# Tuning a minibinder against archaeal ribosomal protein uL13

Target, large ribosomal subunit protein uL13 from Archaea: MSEVREEIFVDAEGIILGRLCTFVAKKALIGYKVNVVNIEKSIVTGSKKVVFGKYKRLREIGGPRFGISIHRTPRGIFKRALINMLPHKRARGREAMERVKAFRGVPESLKDKKLVTVVGASVDKVPNTKYVTVLDIVKFVGGK

Starting minibinder: SQEEEDEFLLERIEILLRAGQDDEEIKETLMDGVDIVKKRPHLLPRVKKIVYDFLREEGMPYKSIEPYAEFFEIPEDILEAAKKRQ

Predicted structure:
Amino acid sequence: MSEVREEIFVDAEGIILGRLCTFVAKKALIGYKVNVVNIEKSIVTGSKKVVFGKYKRLREIGGPRFGISIHRTPRGIFKRALINMLPHKRARGREAMERVKAFRGVPESLKDKKLVTVVGASVDKVPNTKYVTVLDIVKFVGGK
Amino acid sequence: SQEEEDEFLLERIEILLRAGQDDEEIKETLMDGVDIVKKRPHLLPRVKKIVYDFLREEGMPYKSIEPYAEFFEIPEDILEAAKKRQ
């Protein structure tokens, strides 16, 4: 049975977060309902020191300037990265944001869905590159 | 500028609230709102408007909004509507 053009299911495992967000933003802007699974297994390239320092500073700069909570979740990290890829001052961007759902692991209701990946965005395409998972980042900032 | 940062923060809160797919996501965004207001108290009226408009349009269970009710001075009509949803 052909997939309905309006809904897709994306596997985030091993996919570079920035590339994932670019892909999801493009699909959502053209009207797709996008479901992202395994969001905690998305990755950010860089050493632990560099990446954790960035997110600690964002939490504290969010703290000093933006007041970001230490209760960050994998979905929260993803959605905050995604919003930066959208024309958020326009209704199209706001509506696109509402078409995106993210899940930790693969929820039971989605186990039978055909998952797609983001071509060319896997960490496997960058050998010897240091990285951490989104879950690692959440654990570092004290989230769940 | 600070004015541009304020608009960025307010817009982000509104978008994330309305894009929240469940109570946990919405509560995370409400907590962001609390943290922002603590750092920038002048934004309290604008964050309150965003929160009130969202709660009137989308609603939440009372248990989910109660921890934020005092801070945002959530009006009784919203609280009573939330109690009926539980």

All structures and binding effects here come from computation, not from measurement.

1. Is E28N a neutral change for binding? In the starting design, our first parent, E28 on helix 2 forms a salt bridge with target R80 and hydrogen bonds with target T73, including its backbone. Prediction: No, it's detrimental. The mutant has no reliable placement on the target. Asparagine is shorter and uncharged, so it probably gives up both the reach and the attraction that suit this site.

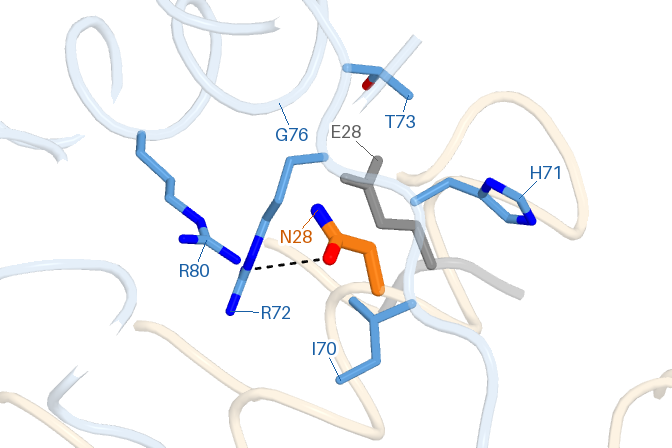
E28N near target R72, T73 and R80, with the old side chain in gray, the new one in orange and target residues in blue. Dashes in these pictures mark polar contacts in a single prediction; the text follows the consensus of the predictions, so the two can differ.

2. Can E11F/E24R out-bind the parent? Binder E11, on helix 1, rests against target H88 and K89, while E24, on helix 2, pairs with target R75. Prediction: No, it falls far short, and no dependable complex emerges. Arginine at 24 would face another positive charge, and phenylalanine removes an acid beside a lysine. Either replacement could be responsible.

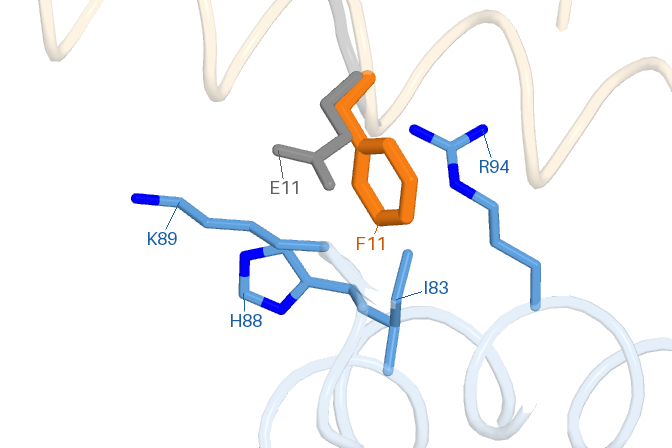
E11F overlaid on the parent's pose, near target H88 and K89.

3. Could E24T/E28Q weaken the interaction? These binder glutamates form salt bridges with target R75 and R80, respectively. Prediction: Yes, it likely weakens it greatly. The mutant's position is left uncertain. Both new residues can hydrogen bond, but neither is charged, which suggests that polarity alone is not enough for this pair.

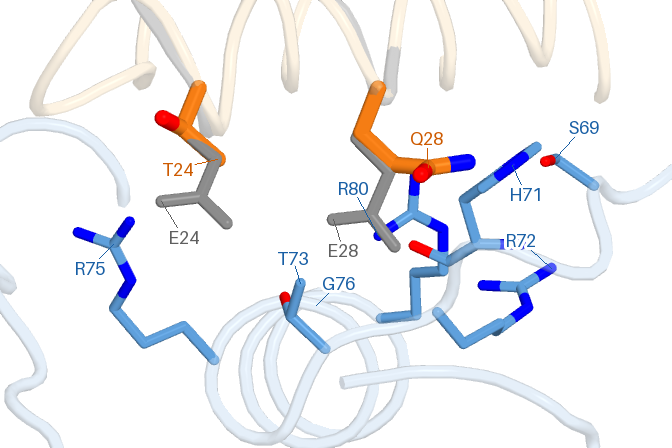
E24T/E28Q overlaid on the parent's pose, near target T73, R75 and R80.

4. Is A19S/K27Q predicted to bind less or more avidly than the parent? Binder A19, on helix 1, touches target M97 and E98 and makes a backbone hydrogen bond to target K79. K27, on helix 2, has no lasting contact. Prediction: More avidly, and this mutant becomes the parent. S19 preserves alanine's contacts, and Q27 reaches target I70. Binder E24 and D35 also gain contacts with target T73 and I61, respectively. Removing a lysine may ease the approach to a positive surface, though the two effects cannot be separated.

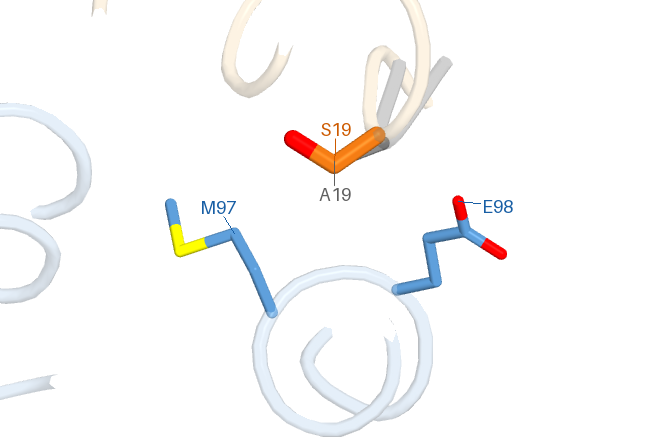
A19S beside target M97 and E98.

5. Could F8L/L16R boost avidity? Both sit on the binder's first helix, F8 against target H88 and L16 against target K79, R80 and I83. Prediction: No, it likely reduces binding sharply, with no convincing docked arrangement. Arginine at 16 would put a positive charge beside two others, a plausible cause, although the lost aromatic ring at 8 may also matter.

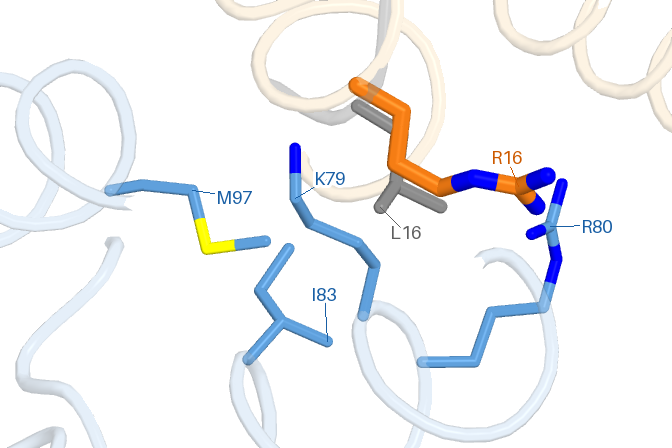
L16R overlaid on the parent's pose, among target K79, R80 and I83.

6. Is E24P/E28W neutral as far as binding goes? Binder E24 touches target T73 and pairs with R75. E28 now bridges target R72 and R80 while hydrogen bonding to T73. Prediction: No, it's highly detrimental. Where the mutant would sit is unclear. Both acids are gone, proline can disrupt a helix, and tryptophan may crowd a polar site, so there are several possible explanations.

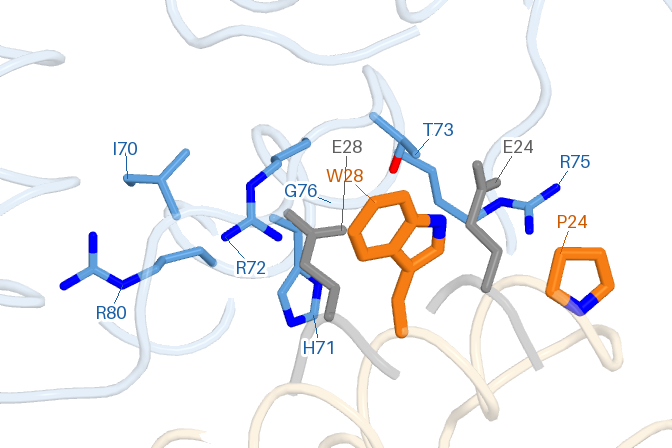
E24P/E28W near target R72, T73, R75 and R80.

7. Can E25A out-bind the parent? E25, on the binder's second helix, lies against target R75 and K79 and forms salt bridges with both. Prediction: No, it falls well short, and its placement is unreliable. Alanine suits helices, so the likelier problem is the loss of an acid that serves two positive partners at once.

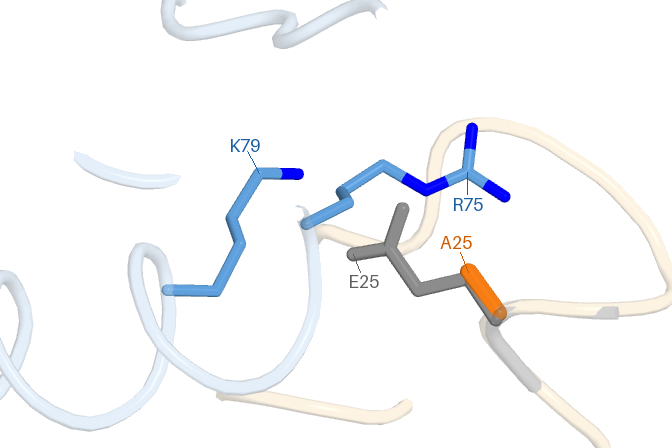
E25A overlaid on the parent's pose, beside target R75 and K79.

8. Could S19Y weaken the interaction? Binder S19 nestles against target M97 and E98, with a backbone hydrogen bond to target K79. Prediction: Yes, it likely weakens it substantially. No trustworthy binding mode is found. Alanine and serine both fit here, so tyrosine's ring is probably too large for such a close approach.

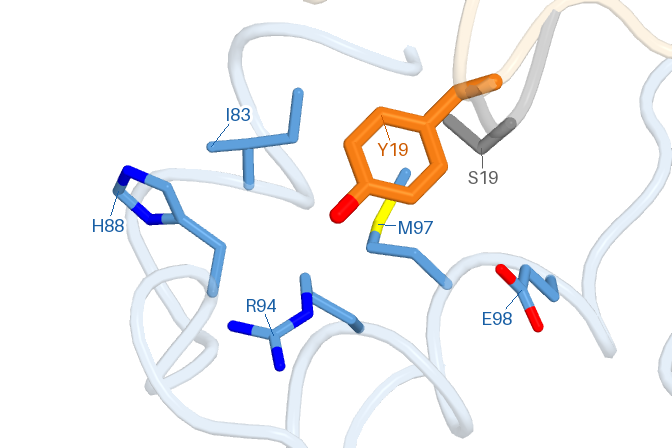
S19Y near target R94, M97 and E98.

9. Is L16S expected to bind less or more avidly than the parent? Binder L16 lies across target K79, R80 and I83. Prediction: Far less avidly, with no well-defined complex. Leucine can cover both the isoleucine and the carbon stems of the basic residues. Small, polar serine probably leaves that patch unfilled, and its result as a lone replacement suggests that the nonpolar contact matters in itself.

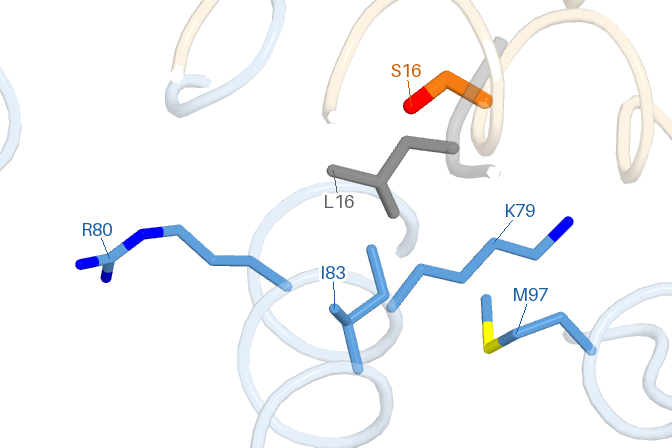
L16S beside target K79, R80 and I83.

10. Could I15F boost avidity? I15, on the binder's first helix, fits among target I83, H88, R94 and M97. Prediction: No, it likely reduces binding considerably. F15 keeps those neighbors and adds target G93, but the binder shifts. Its E11 and D35 gain salt bridges to target K89 and R72, respectively. Meanwhile, binder L16 loses target K79, and S19 loses both its hydrogen bond to K79 and its contact with target E98. The larger ring seems to push helix 1 out of its seat, at a cost the new bridges do not repay.

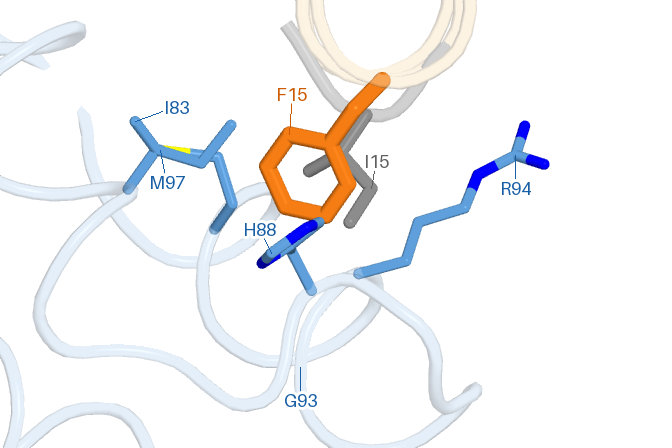
I15F among target I83, H88, G93, R94 and M97.

11. Is M31F a neutral change for binding? M31, on the binder's second helix, touches target G62 and I70. Prediction: No, it's beneficial, and the mutant becomes the parent. F31 keeps both contacts and adds target I61 and I68, although binder I15 loses touch with target H88. A broad, flat ring probably covers this isoleucine-rich loop better than a slender methionine does.

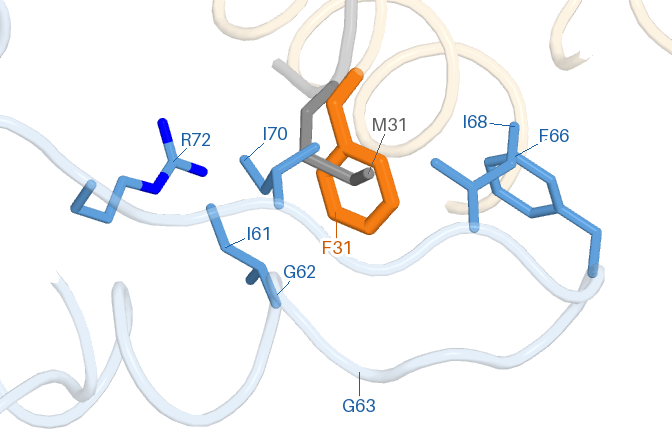
M31F against target I61, G62, I68 and I70.

12. Can S19D/E25K out-bind the parent? Binder S19 contacts target K79, M97 and E98, and E25 bridges target R75 and K79. Prediction: No, it falls far short and cannot be placed with any assurance. Each replacement would bring like charges together: D19 near target E98, and K25 near the two basic residues. Since removing the acid at 25 was already costly in the E25A prediction, E25K alone might explain this.

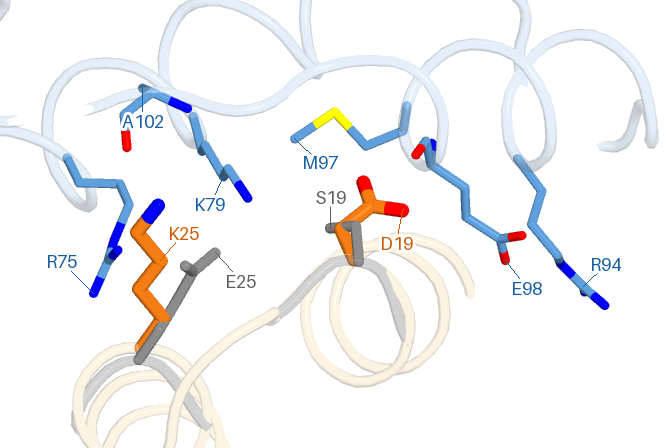
S19D/E25K overlaid on the parent's pose, near target R75, K79, M97 and E98.

13. Could F8L/E28R weaken the interaction? Binder F8 leans on target H88, while E28 pairs with target R72 and R80 and hydrogen bonds to T73. Prediction: Yes, it likely weakens it severely. The complex is left unresolved. An arginine between two target arginines would turn attraction into repulsion, in keeping with the other losses of E28. F8L again has a companion, so its own effect remains unknown.

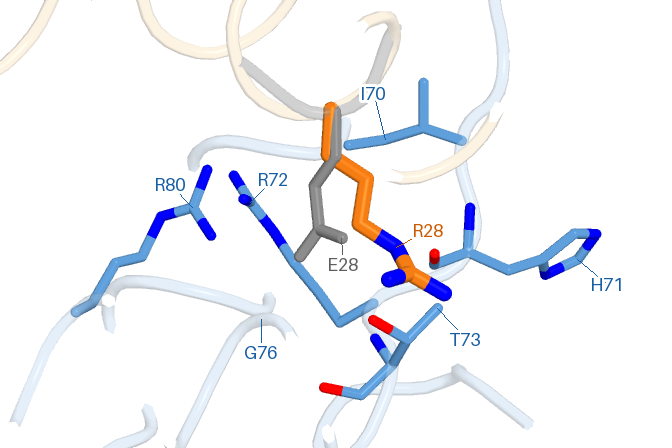
E28R overlaid on the parent's pose, near target R72, T73 and R80.

14. Is D22R predicted to bind less or more avidly than the parent? D22, in the loop between the binder's first two helices, forms a salt bridge with target R75. Prediction: Much less avidly, without a credible docking position. The reversal probably both breaks that bridge and repels R75, so even a loop residue with a single partner can matter.

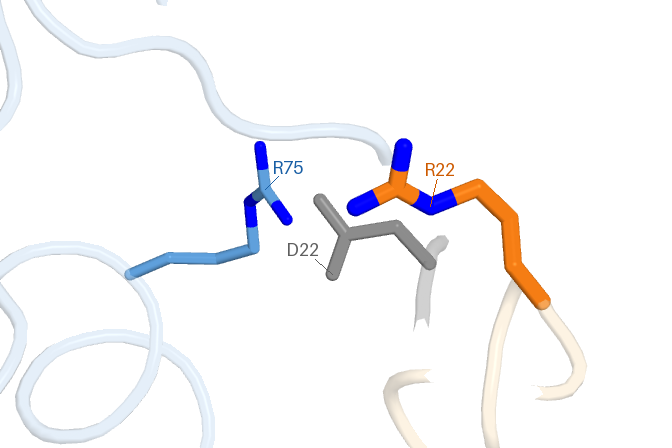
D22R beside target R75.

15. Could F31L/P67R boost avidity? Binder F31 covers target I61, G62, I68 and I70, and P67, on helix 4, also touches I68. Prediction: No, it likely reduces binding markedly. L31 contacts only target F66 and I70, and R67 just grazes F66. Binder I15 regains target H88, while E24 loses target T73. Poorer coverage of the nonpolar loop is a reasonable explanation, but the blame cannot be assigned to one replacement.

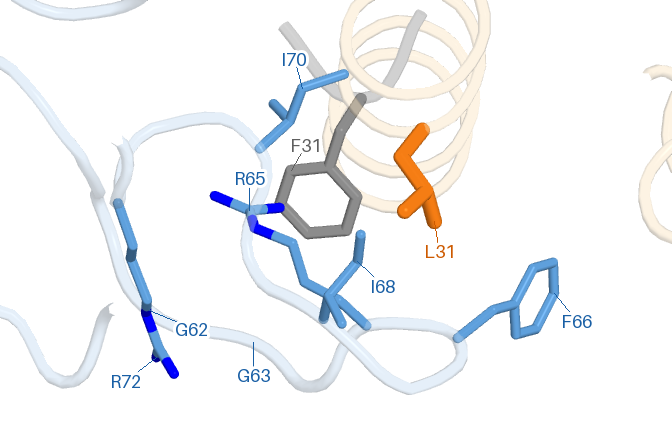
F31L near target G62, F66, I68 and I70.

16. Is G20A neutral as far as binding goes? G20, in the loop after the binder's first helix, makes no consistent contact with the target. Prediction: No, it's beneficial, and the replacement is kept. A20 only brushes target K79, while binder E7 gains a contact with target K89 and D35 forms a salt bridge with target R57. So slight a local contact hardly explains the gain. Alanine may instead stiffen the loop and steady the neighboring helices.

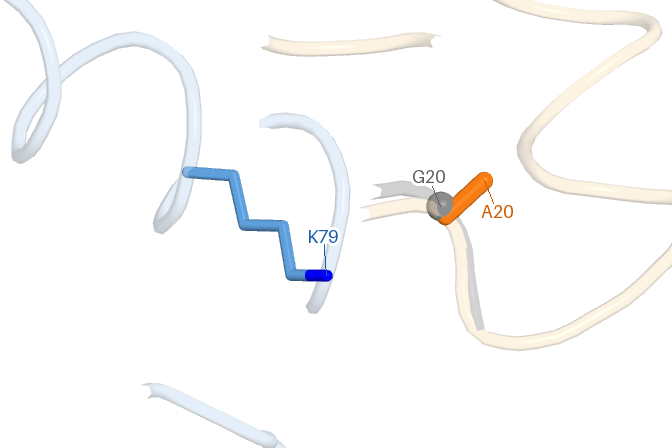
G20A beside target K79.

The best design overall carries A19S/G20A/K27Q/M31F. It has a confidently modelled interface and is predicted to bind far better than the starting design.

Its sequence: SQEEEDEFLLERIEILLRSAQDDEEIQETLFDGVDIVKKRPHLLPRVKKIVYDFLREEGMPYKSIEPYAEFFEIPEDILEAAKKRQ

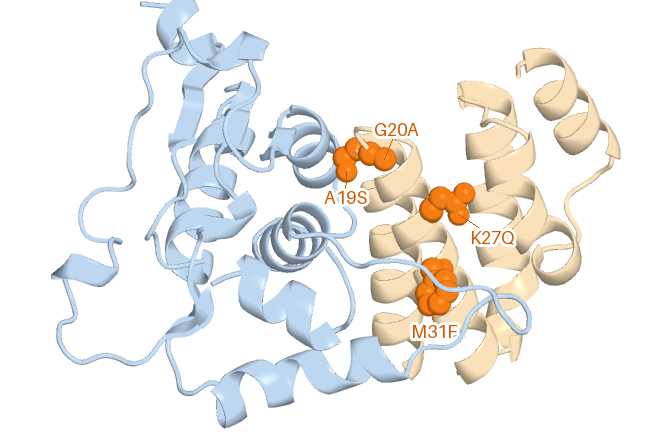
The whole final complex, with the target in pale blue, the binder in pale orange and the side chains that differ from the start as orange spheres.

So what does uL13 want from a binder? Above all, the predictions favor acids facing its basic residues: binder D22 and E25 at target R75, E25 also at K79, and E28 between R72 and R80. Binder D32 and D35 extend this pattern to target R57, R72 and R80, though neither was varied. Binder E11 and E24 were replaced only in pairs, so their individual importance is less certain.

The predictions also favor nonpolar side chains sized to their sites. Binder I15 and L16 suit the patch around target I83, and position 19 needs something small, such as serine or alanine, against target M97 and E98. Phenylalanine at 31 suits the target loop from I61 to I70, and alanine is preferred to glycine at 20.

The changes to avoid, by these predictions, are neutralizing or reversing the central acids, adding positive charge opposite the target's arginines and lysines, shrinking L16 to a polar residue, and forcing aromatic rings into positions 15 and 19.